The target is a DUF4288 domain-containing protein from a Nitrosopumilaceae archaeon.

Target sequence: MKYAVGLLIELRHSTPSKDENLWEYRVVLVEAICEEEAREKAEILGKDYETTYEALKGDFVTWKFIQVDSVSEIEDEGLKDGSELFSRFMSDSTVKSLLTPFDD

Starting nanobody, numbered sequentially along the chain: QVQLQESGGGLVQAGGSLRLSCAASERTSKTRSMGWFRQAPGREREFLAQINLNTGSTYYAESVKDRTTISRDNAKNTVYLEMNNLNADDTGIYFCAASPGPAGNYAEYYQYWGQGTQVTVSS

In silico complex, binder last:
Amino acid sequence: MKYAVGLLIELRHSTPSKDENLWEYRVVLVEAICEEEAREKAEILGKDYETTYEALKGDFVTWKFIQVDSVSEIEDEGLKDGSELFSRFMSDSTVKSLLTPFDD
Amino acid sequence: QVQLQESGGGLVQAGGSLRLSCAASERTSKTRSMGWFRQAPGREREFLAQINLNTGSTYYAESVKDRTTISRDNAKNTVYLEMNNLNADDTGIYFCAASPGPAGNYAEYYQYWGQGTQVTVSS
Repeated sequence: MKYAVGLLIELRHSTPSKDENLWEYRVVLVEAICEEEAREKAEILGKDYETTYEALKGDFVTWKFIQVDSVSEIEDEGLKDGSELFSRFMSDSTVKSLLTPFDD
Repeated sequence: QVQLQESGGGLVQAGGSLRLSCAASERTSKTRSMGWFRQAPGREREFLAQINLNTGSTYYAESVKDRTTISRDNAKNTVYLEMNNLNADDTGIYFCAASPGPAGNYAEYYQYWGQGTQVTVSS
């Protein structure tokens, strides 16, 4: 069975900053026999995505895997326009931030 | 260790176009996304465009999106930047960069950088 798994990844600088943290929500395909196995594979993938390196200004950047956020079975048969692969609720304040330009 | 090499810079007439290339020495999990930046003298690096090499998804700086295209050739480990309708403000050093994920316009999250290629727009 195929699953869409959502991974939360935090991007951290080694030097403290007053800027907002950056996050990646990464959705990847996992093939598994059940949801529990899909979640286990997603945890392994999340850990494998972690990396640390020296950034342009000599600061260190870490991509830190935080958690598996979602596991959704993808129905293989009948994939077509409108087939749902992934969905997530967002708070009103989150959506307003995405839609309202500001000085970023 | 990934190495990025830009090419295609030089002198261009105002109103003309540029096509830059960036060849990566290899494709790894650390080059999942690649982008283009530029730097005019005395200014910070300015984001232009990014492409996710896994999905082909693109992201453009608003100021240039109408005249800019980023593309990829996976067989050659190469990304391209095409920009049309050039003017003097487009003069600068153009850098290719790569990151483990879609870092967008956040230069501090790009792990590998090319040496840059000079583009000079003459009137």

All structures and mutation effects here come from computational prediction, not measurement.

## Variant 1

Q: Should I expect the binder mutations Pro100Ser and Tyr106Ile to leave binding intact, or change it?

A: Predicted binding changes, much for the worse. In CDR3, Pro100 originally rests against the target's Thr51, Tyr53 and Trp63, and Tyr106 against its Leu22. The variant cannot be placed reliably, and neither mutation can be singled out. The starting design stays.

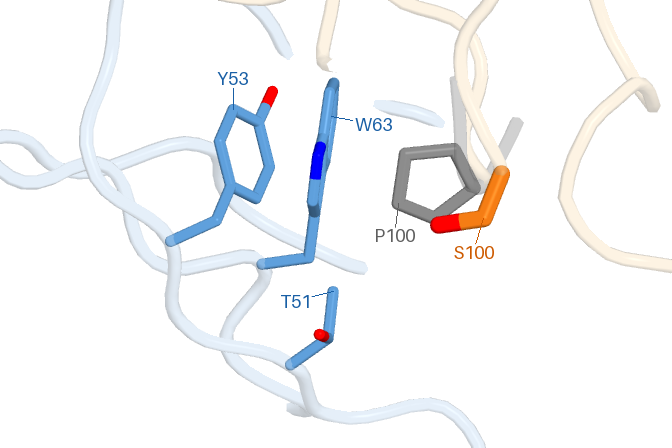
Pro100Ser beside target Thr51, Tyr53 and Trp63, with the old side chain gray, the new one orange and target residues blue. Dashes in these pictures mark polar contacts in a single prediction; the text goes by what most predictions agree on, which may be fewer bonds.

## Variant 2

Q: Could you say whether Tyr109Lys with Gln111Ala, both in CDR3, is favourable for binding?

A: The prediction is neutral, so neither is kept. Lysine's long chain preserves the tyrosine's contacts with target Leu11, His13 and Leu22, losing Val61 but hydrogen bonding to His13. Ala111 still meets target Tyr53, so much of the packing survives.

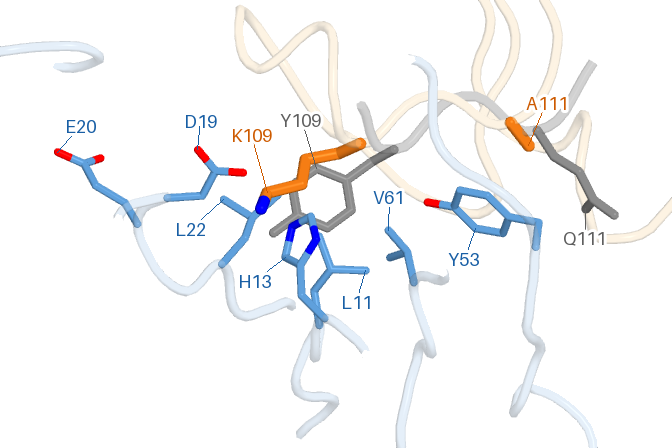
Tyr109Lys and Gln111Ala with target Leu11, His13, Leu22, Tyr53 and Val61.

## Variant 3

Q: Judge Pro100Trp with Gln111Trp: does binding drop?

A: Yes, predicted binding drops sharply, and the pair is discarded. Both original residues lie against target Tyr53. Two bulky tryptophans may crowd that patch, but there is no dependable structure to confirm it.

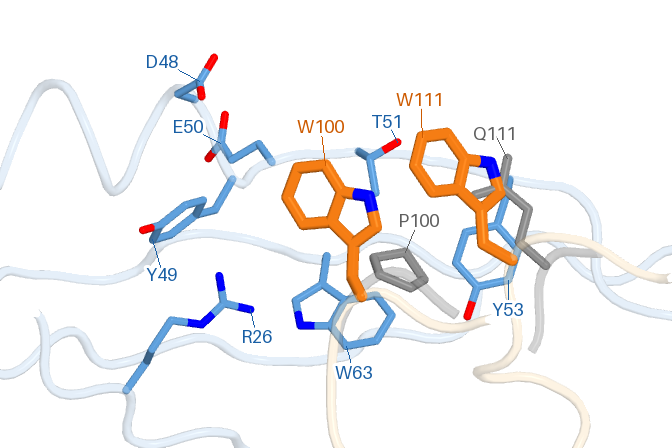
Pro100Trp and Gln111Trp with target Arg26, Thr51, Tyr53 and Trp63.

## Variant 4

Q: How do Arg32Thr and Tyr109Leu affect affinity?

A: Predicted affinity decreases, and both are dropped. Arg32, in CDR1, forms a salt bridge with target Glu24 while lying near the like-charged Arg26. Threonine cannot make that bridge, and leucine lacks Tyr109's ring. With the variant's placement uncertain, either could be responsible.

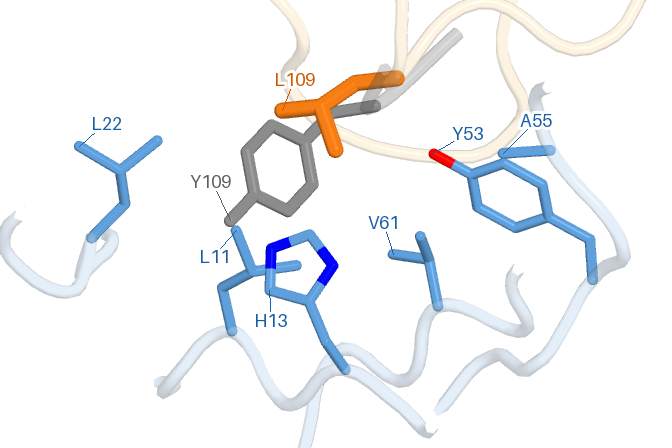
Tyr109Leu with target Leu11, His13, Leu22 and Val61.

## Variant 5

Q: In your view, does Pro100Ser alone make the binder stick better?

A: No, predicted binding is far worse, so this mutation is damaging even without Tyr106Ile and is rejected. No reliable complex emerges. Proline's ring probably both fits against target Thr51, Tyr53 and Trp63 and stiffens CDR3, which small, polar serine would do poorly.

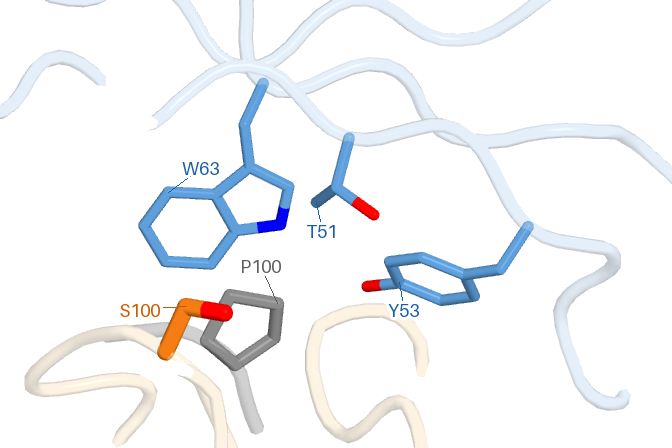
Pro100Ser with target Thr51, Tyr53 and Trp63.

## Variant 6

Q: What is the expected binding outcome of Tyr106Thr?

A: Probably unchanged binding, so the starting design remains. The shorter threonine gives up the contact with target Leu22 and finds no lasting replacement, suggesting that the ring contributes little.

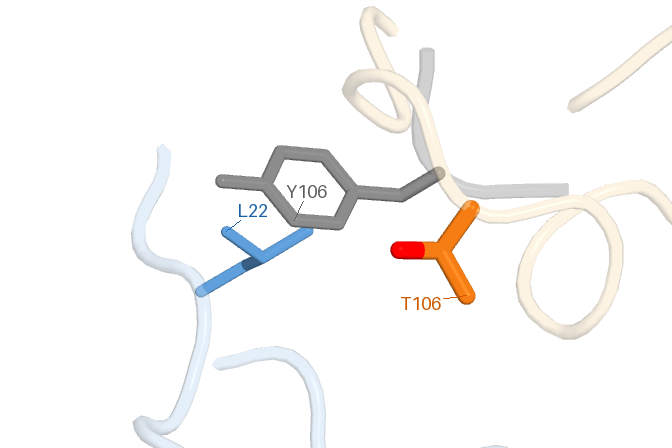
Tyr106Thr with target Leu22.

## Variant 7

Q: Should I expect Gly101Gln, in CDR3, to leave binding intact?

A: No, expect a large change for the worse, so glycine stays. It only grazes target Trp63, and the variant has no trustworthy placement. The loop may need glycine's small size or its unusual backbone angles.

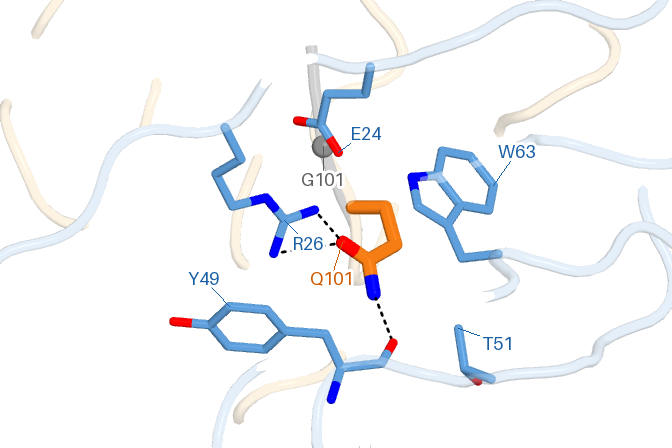
Gly101Gln with target Glu24, Arg26 and Trp63.

## Variant 8

Q: Could you say whether Tyr109Ala with Tyr110Phe is favourable?

A: It is predicted to be neither favourable nor harmful, and is not kept. Ala109 loses the packing against target Leu11, His13, Leu22 and Val61 but retains the backbone hydrogen bond to Tyr53, which binder residue 110 still brushes. The binder shifts, bringing Tyr106 onto target His13 and Glu108 onto target Ala55, perhaps compensating.

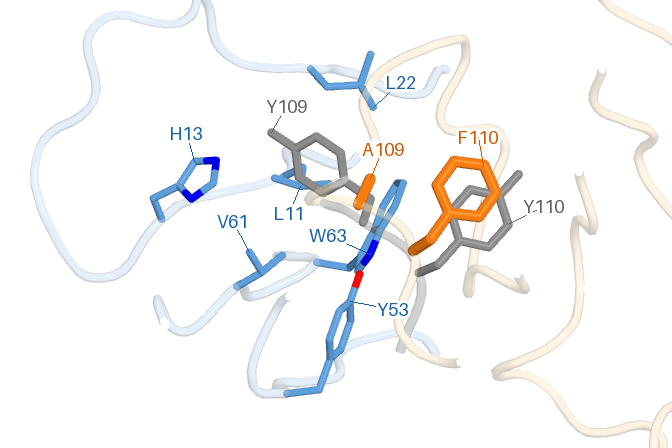
Tyr109Ala and Tyr110Phe with target Leu11, His13, Leu22, Tyr53 and Val61.

## Variant 9

Q: Judge Tyr106Leu: does binding drop?

A: No, predicted binding climbs, making this the best design so far. Leucine only skims target Leu22, but the binder repositions. Its CDR1 Lys30 now meets target Thr51 and hydrogen bonds to the Asp48 backbone, while Pro100 trades packing on target Tyr53 for a backbone hydrogen bond to Arg26. The gain probably comes from this rearrangement, since shortening to threonine did not help.

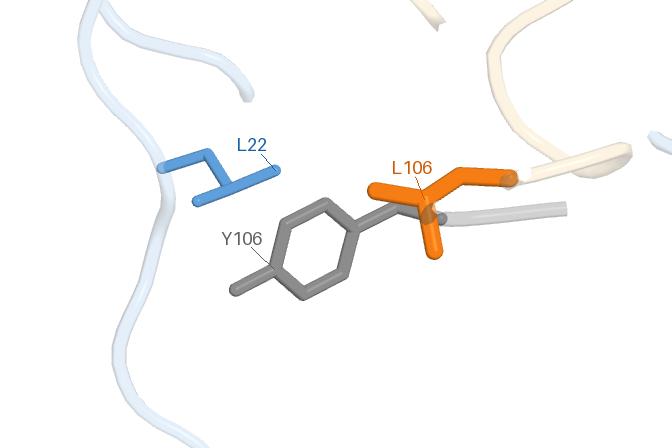
Tyr106Leu with target Leu22.

## Variant 10

Q: What effect does Tyr109Arg have on affinity?

A: Computed affinity decreases, so tyrosine stays. Arginine keeps target Leu11 and Leu22 and makes hydrogen bonds involving backbone atoms with Glu20 and Tyr53, but loses His13 and Val61. Binder Glu108 also nears target Asp19. That repulsion may matter, since lost packing was tolerated in variant 8.

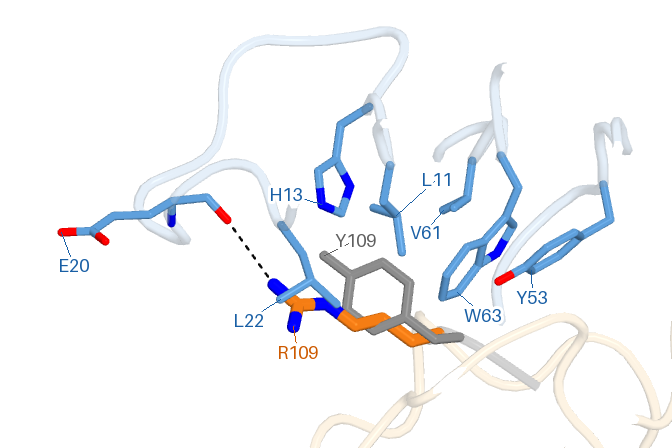
Tyr109Arg with target Leu11, His13, Glu20, Leu22 and Val61.

## Variant 11

Q: I would appreciate your view: does Lys30Tyr make the binder stick better?

A: No, modelled binding is far worse, and lysine stays. Tyrosine loses the hydrogen bond to the target's Asp48 backbone and hardly reaches Thr51. The binder shifts, breaking backbone hydrogen bonds from Pro100 to target Arg26 and from Glu108 to target Tyr53. A flexible, positive side chain seems better suited to this acidic stretch.

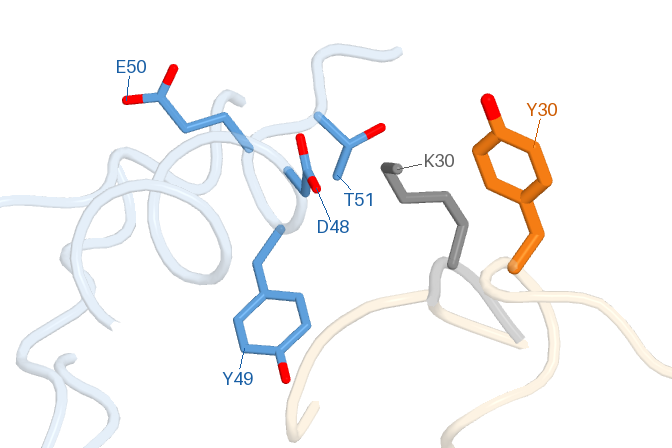
Lys30Tyr with target Asp48, Tyr49, Glu50 and Thr51.

## Variant 12

Q: What binding outcome is expected from Tyr110Trp?

A: Probably diminished binding, so it is dropped. Either ring only brushes target Tyr53, but the binder moves. Lys30 loses target Asp48 and Thr51, and Pro100 returns from target Arg26 to Tyr53, undoing the contacts gained with Tyr106Leu.

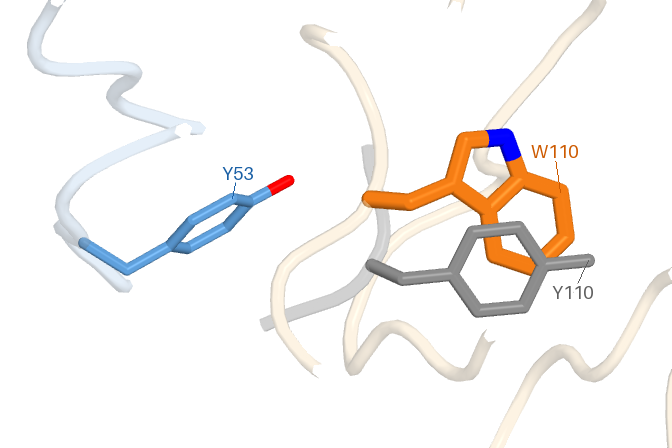
Tyr110Trp with target Tyr53.

## Variant 13

Q: Should I expect Tyr110Leu to leave binding intact, or change it?

A: Expect a change for the worse, so Tyr110 stays. Leucine lightly touches target Tyr53, Ala55 and Leu56. Binder Lys30 gains a hydrogen bond to target Thr51, but the bonds to target Asp48 and Arg26 vanish again. Tyr110 may help orient the binder despite making little contact.

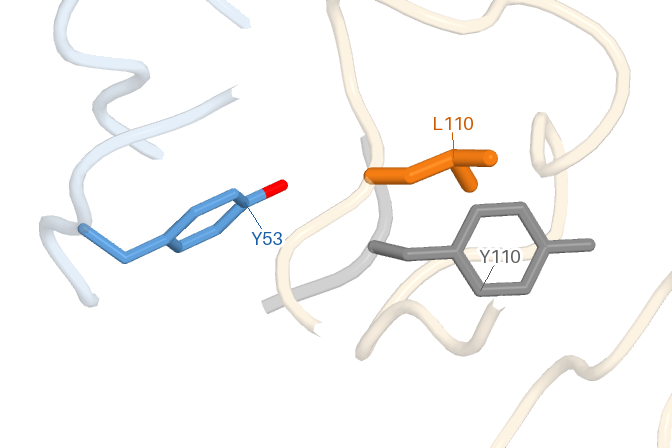
Tyr110Leu with target Tyr53.

## Variant 14

Q: Could you say whether Pro102Gln, in CDR3, is favourable?

A: Yes, it is predicted to be favourable, and joins Tyr106Leu in the best design so far. Packing against target Glu24 gives way to a backbone hydrogen bond with it. Proline has no backbone NH to donate, so its removal may matter more than glutamine's side chain.

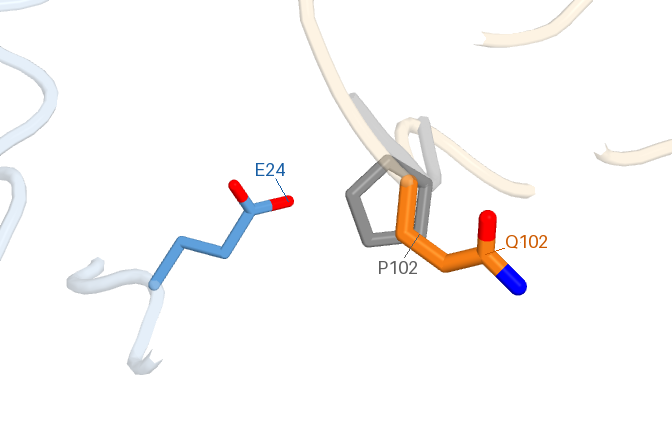
Pro102Gln with target Glu24.

## Variant 15

Q: Judge Leu106Asp with Tyr109Arg: does binding drop?

A: No, predicted binding holds steady, and neither is kept. Asp106 makes no lasting contact, while Arg109 holds target Leu11 and Leu22 but loses His13, Val61 and Trp63. New packing of binder Gln102 on target Glu24 and Glu108 on target Ala55 may offset that loss.

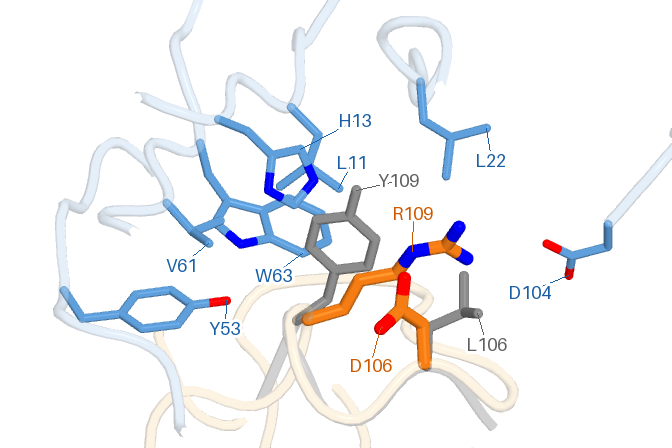
Tyr109Arg and Leu106Asp with target Leu11, His13, Leu22, Val61 and Trp63.

## Variant 16

Q: How do Thr31Ile and Arg32Asn, in CDR1, affect affinity?

A: Predicted affinity increases, and both enter the best design so far. Arg32 by now lacks its salt bridge but still presses against target Arg26, so neutral asparagine plausibly relieves repulsion. Residue 31 makes no stable contact either way, while binder Lys30 gains packing on target Tyr49 and Glu50. Neither mutation can be credited alone.

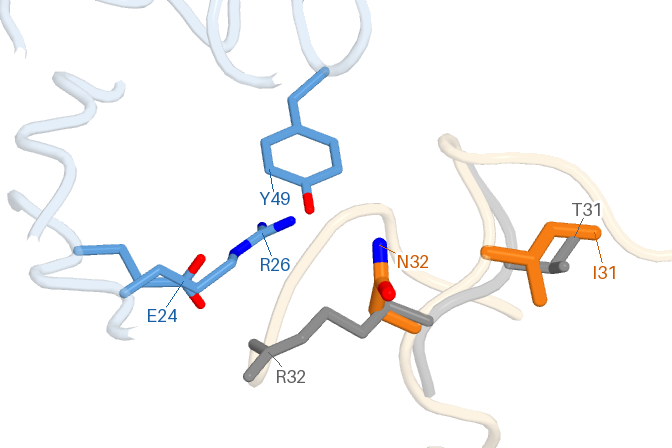
Arg32Asn and Thr31Ile with target Glu24, Arg26 and Tyr49.

## Variant 17

Q: In your view, do Ser29Asp and Leu106Phe make the binder stick better?

A: No, predicted binding is far worse, and both are discarded. Ser29, in CDR1, hydrogen bonds to target Asp48 and rests on Tyr49. Aspartate loses these contacts, perhaps through charge repulsion, and neighbouring Lys30 loses its packing too. Phe106 settles against target Leu22, but its share in the outcome is unknown.

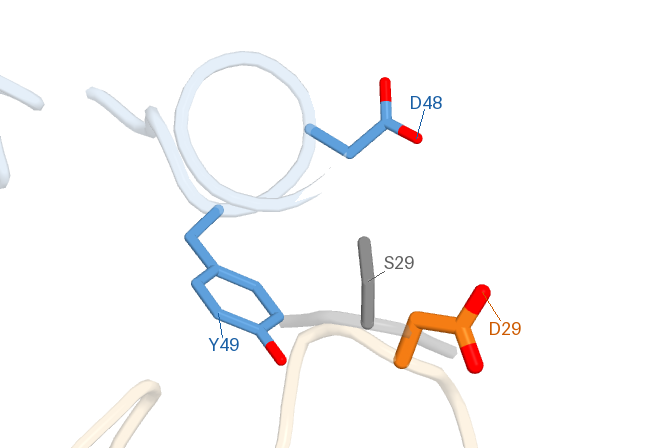
Ser29Asp with target Asp48 and Tyr49.

## Variant 18

Q: What is the expected outcome of Ala107Pro with Tyr109Val?

A: Probably greatly diminished binding, so neither is kept. Valine retains target Leu11 and Trp63 but loses His13, Leu22 and Val61, and several CDR1 contacts slip. Pro107, like alanine, only grazes target Leu56, though it may constrain CDR3. Either mutation could contribute.

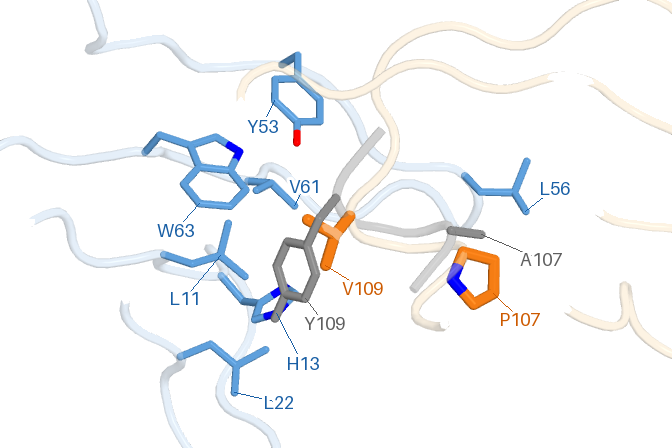
Tyr109Val and Ala107Pro with target Leu11, His13, Leu22, Leu56, Val61 and Trp63.

## Variant 19

Q: Should I expect Gln111Gly to leave binding intact, or change it?

A: Predicted binding changes for the worse, so glutamine stays. It hydrogen bonds to target Thr51 and lies against Thr51 and Tyr53, whereas glycine keeps only a faint Tyr53 contact. Alanine was tolerated in variant 2, so the Thr51 contacts acquired since then, or glycine's flexibility, may explain the difference.

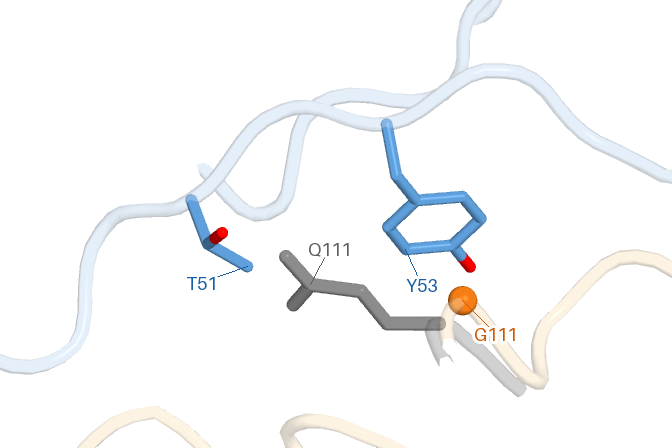
Gln111Gly with target Thr51 and Tyr53.

## What the predictions favour

The best design overall is variant 16, carrying Thr31Ile, Arg32Asn, Pro102Gln and Tyr106Leu. It is predicted to bind far better than the start, with moderate confidence in its interface.

Final sequence: QVQLQESGGGLVQAGGSLRLSCAASERTSKINSMGWFRQAPGREREFLAQINLNTGSTYYAESVKDRTTISRDNAKNTVYLEMNNLNADDTGIYFCAASPGQAGNLAEYYQYWGQGTQVTVSS

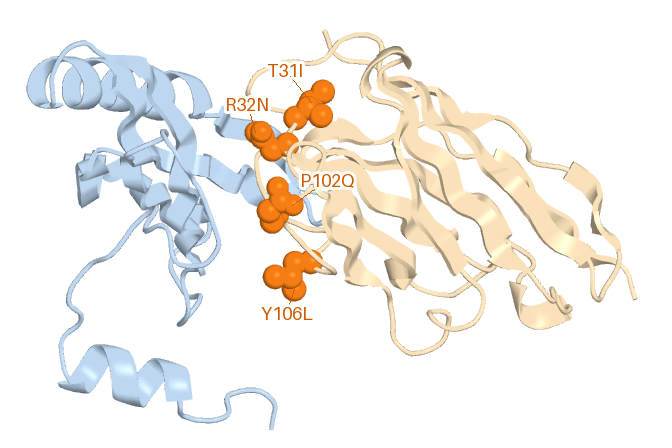
The final complex, with the target pale blue, the binder pale orange and the mutated side chains as orange spheres.

In CDR1, the predictions favour a small hydrogen-bonding Ser29 and a positive Lys30 against the target's Asp48 to Thr51 stretch, where Lys30 forms a salt bridge with Asp48. Neutral Asn32 near target Arg26 is favoured, at least alongside Ile31.

In CDR3, they favour Pro100 and Gly101, followed by a residue whose backbone can hydrogen bond to target Glu24. Leucine at 106 and tyrosine at 110 seem to act through the binder's orientation. Tyr109 covers the largely hydrophobic patch of target Leu11, His13, Leu22, Val61 and Trp63, and although some paired mutations there are tolerated, none improves on it. Polar Gln111 engages target Thr51, acidic Glu108 pairs with target Lys18, and framework Arg45 and Trp113 rest on target Leu56.

The predictions argue against replacing Pro100 or Gly101, and against tyrosine at 30, tryptophan or leucine at 110, and glycine at 111. Aspartate at 29, phenylalanine at 106, proline at 107 and valine at 109 are also suspect, though each was tried only in a pair.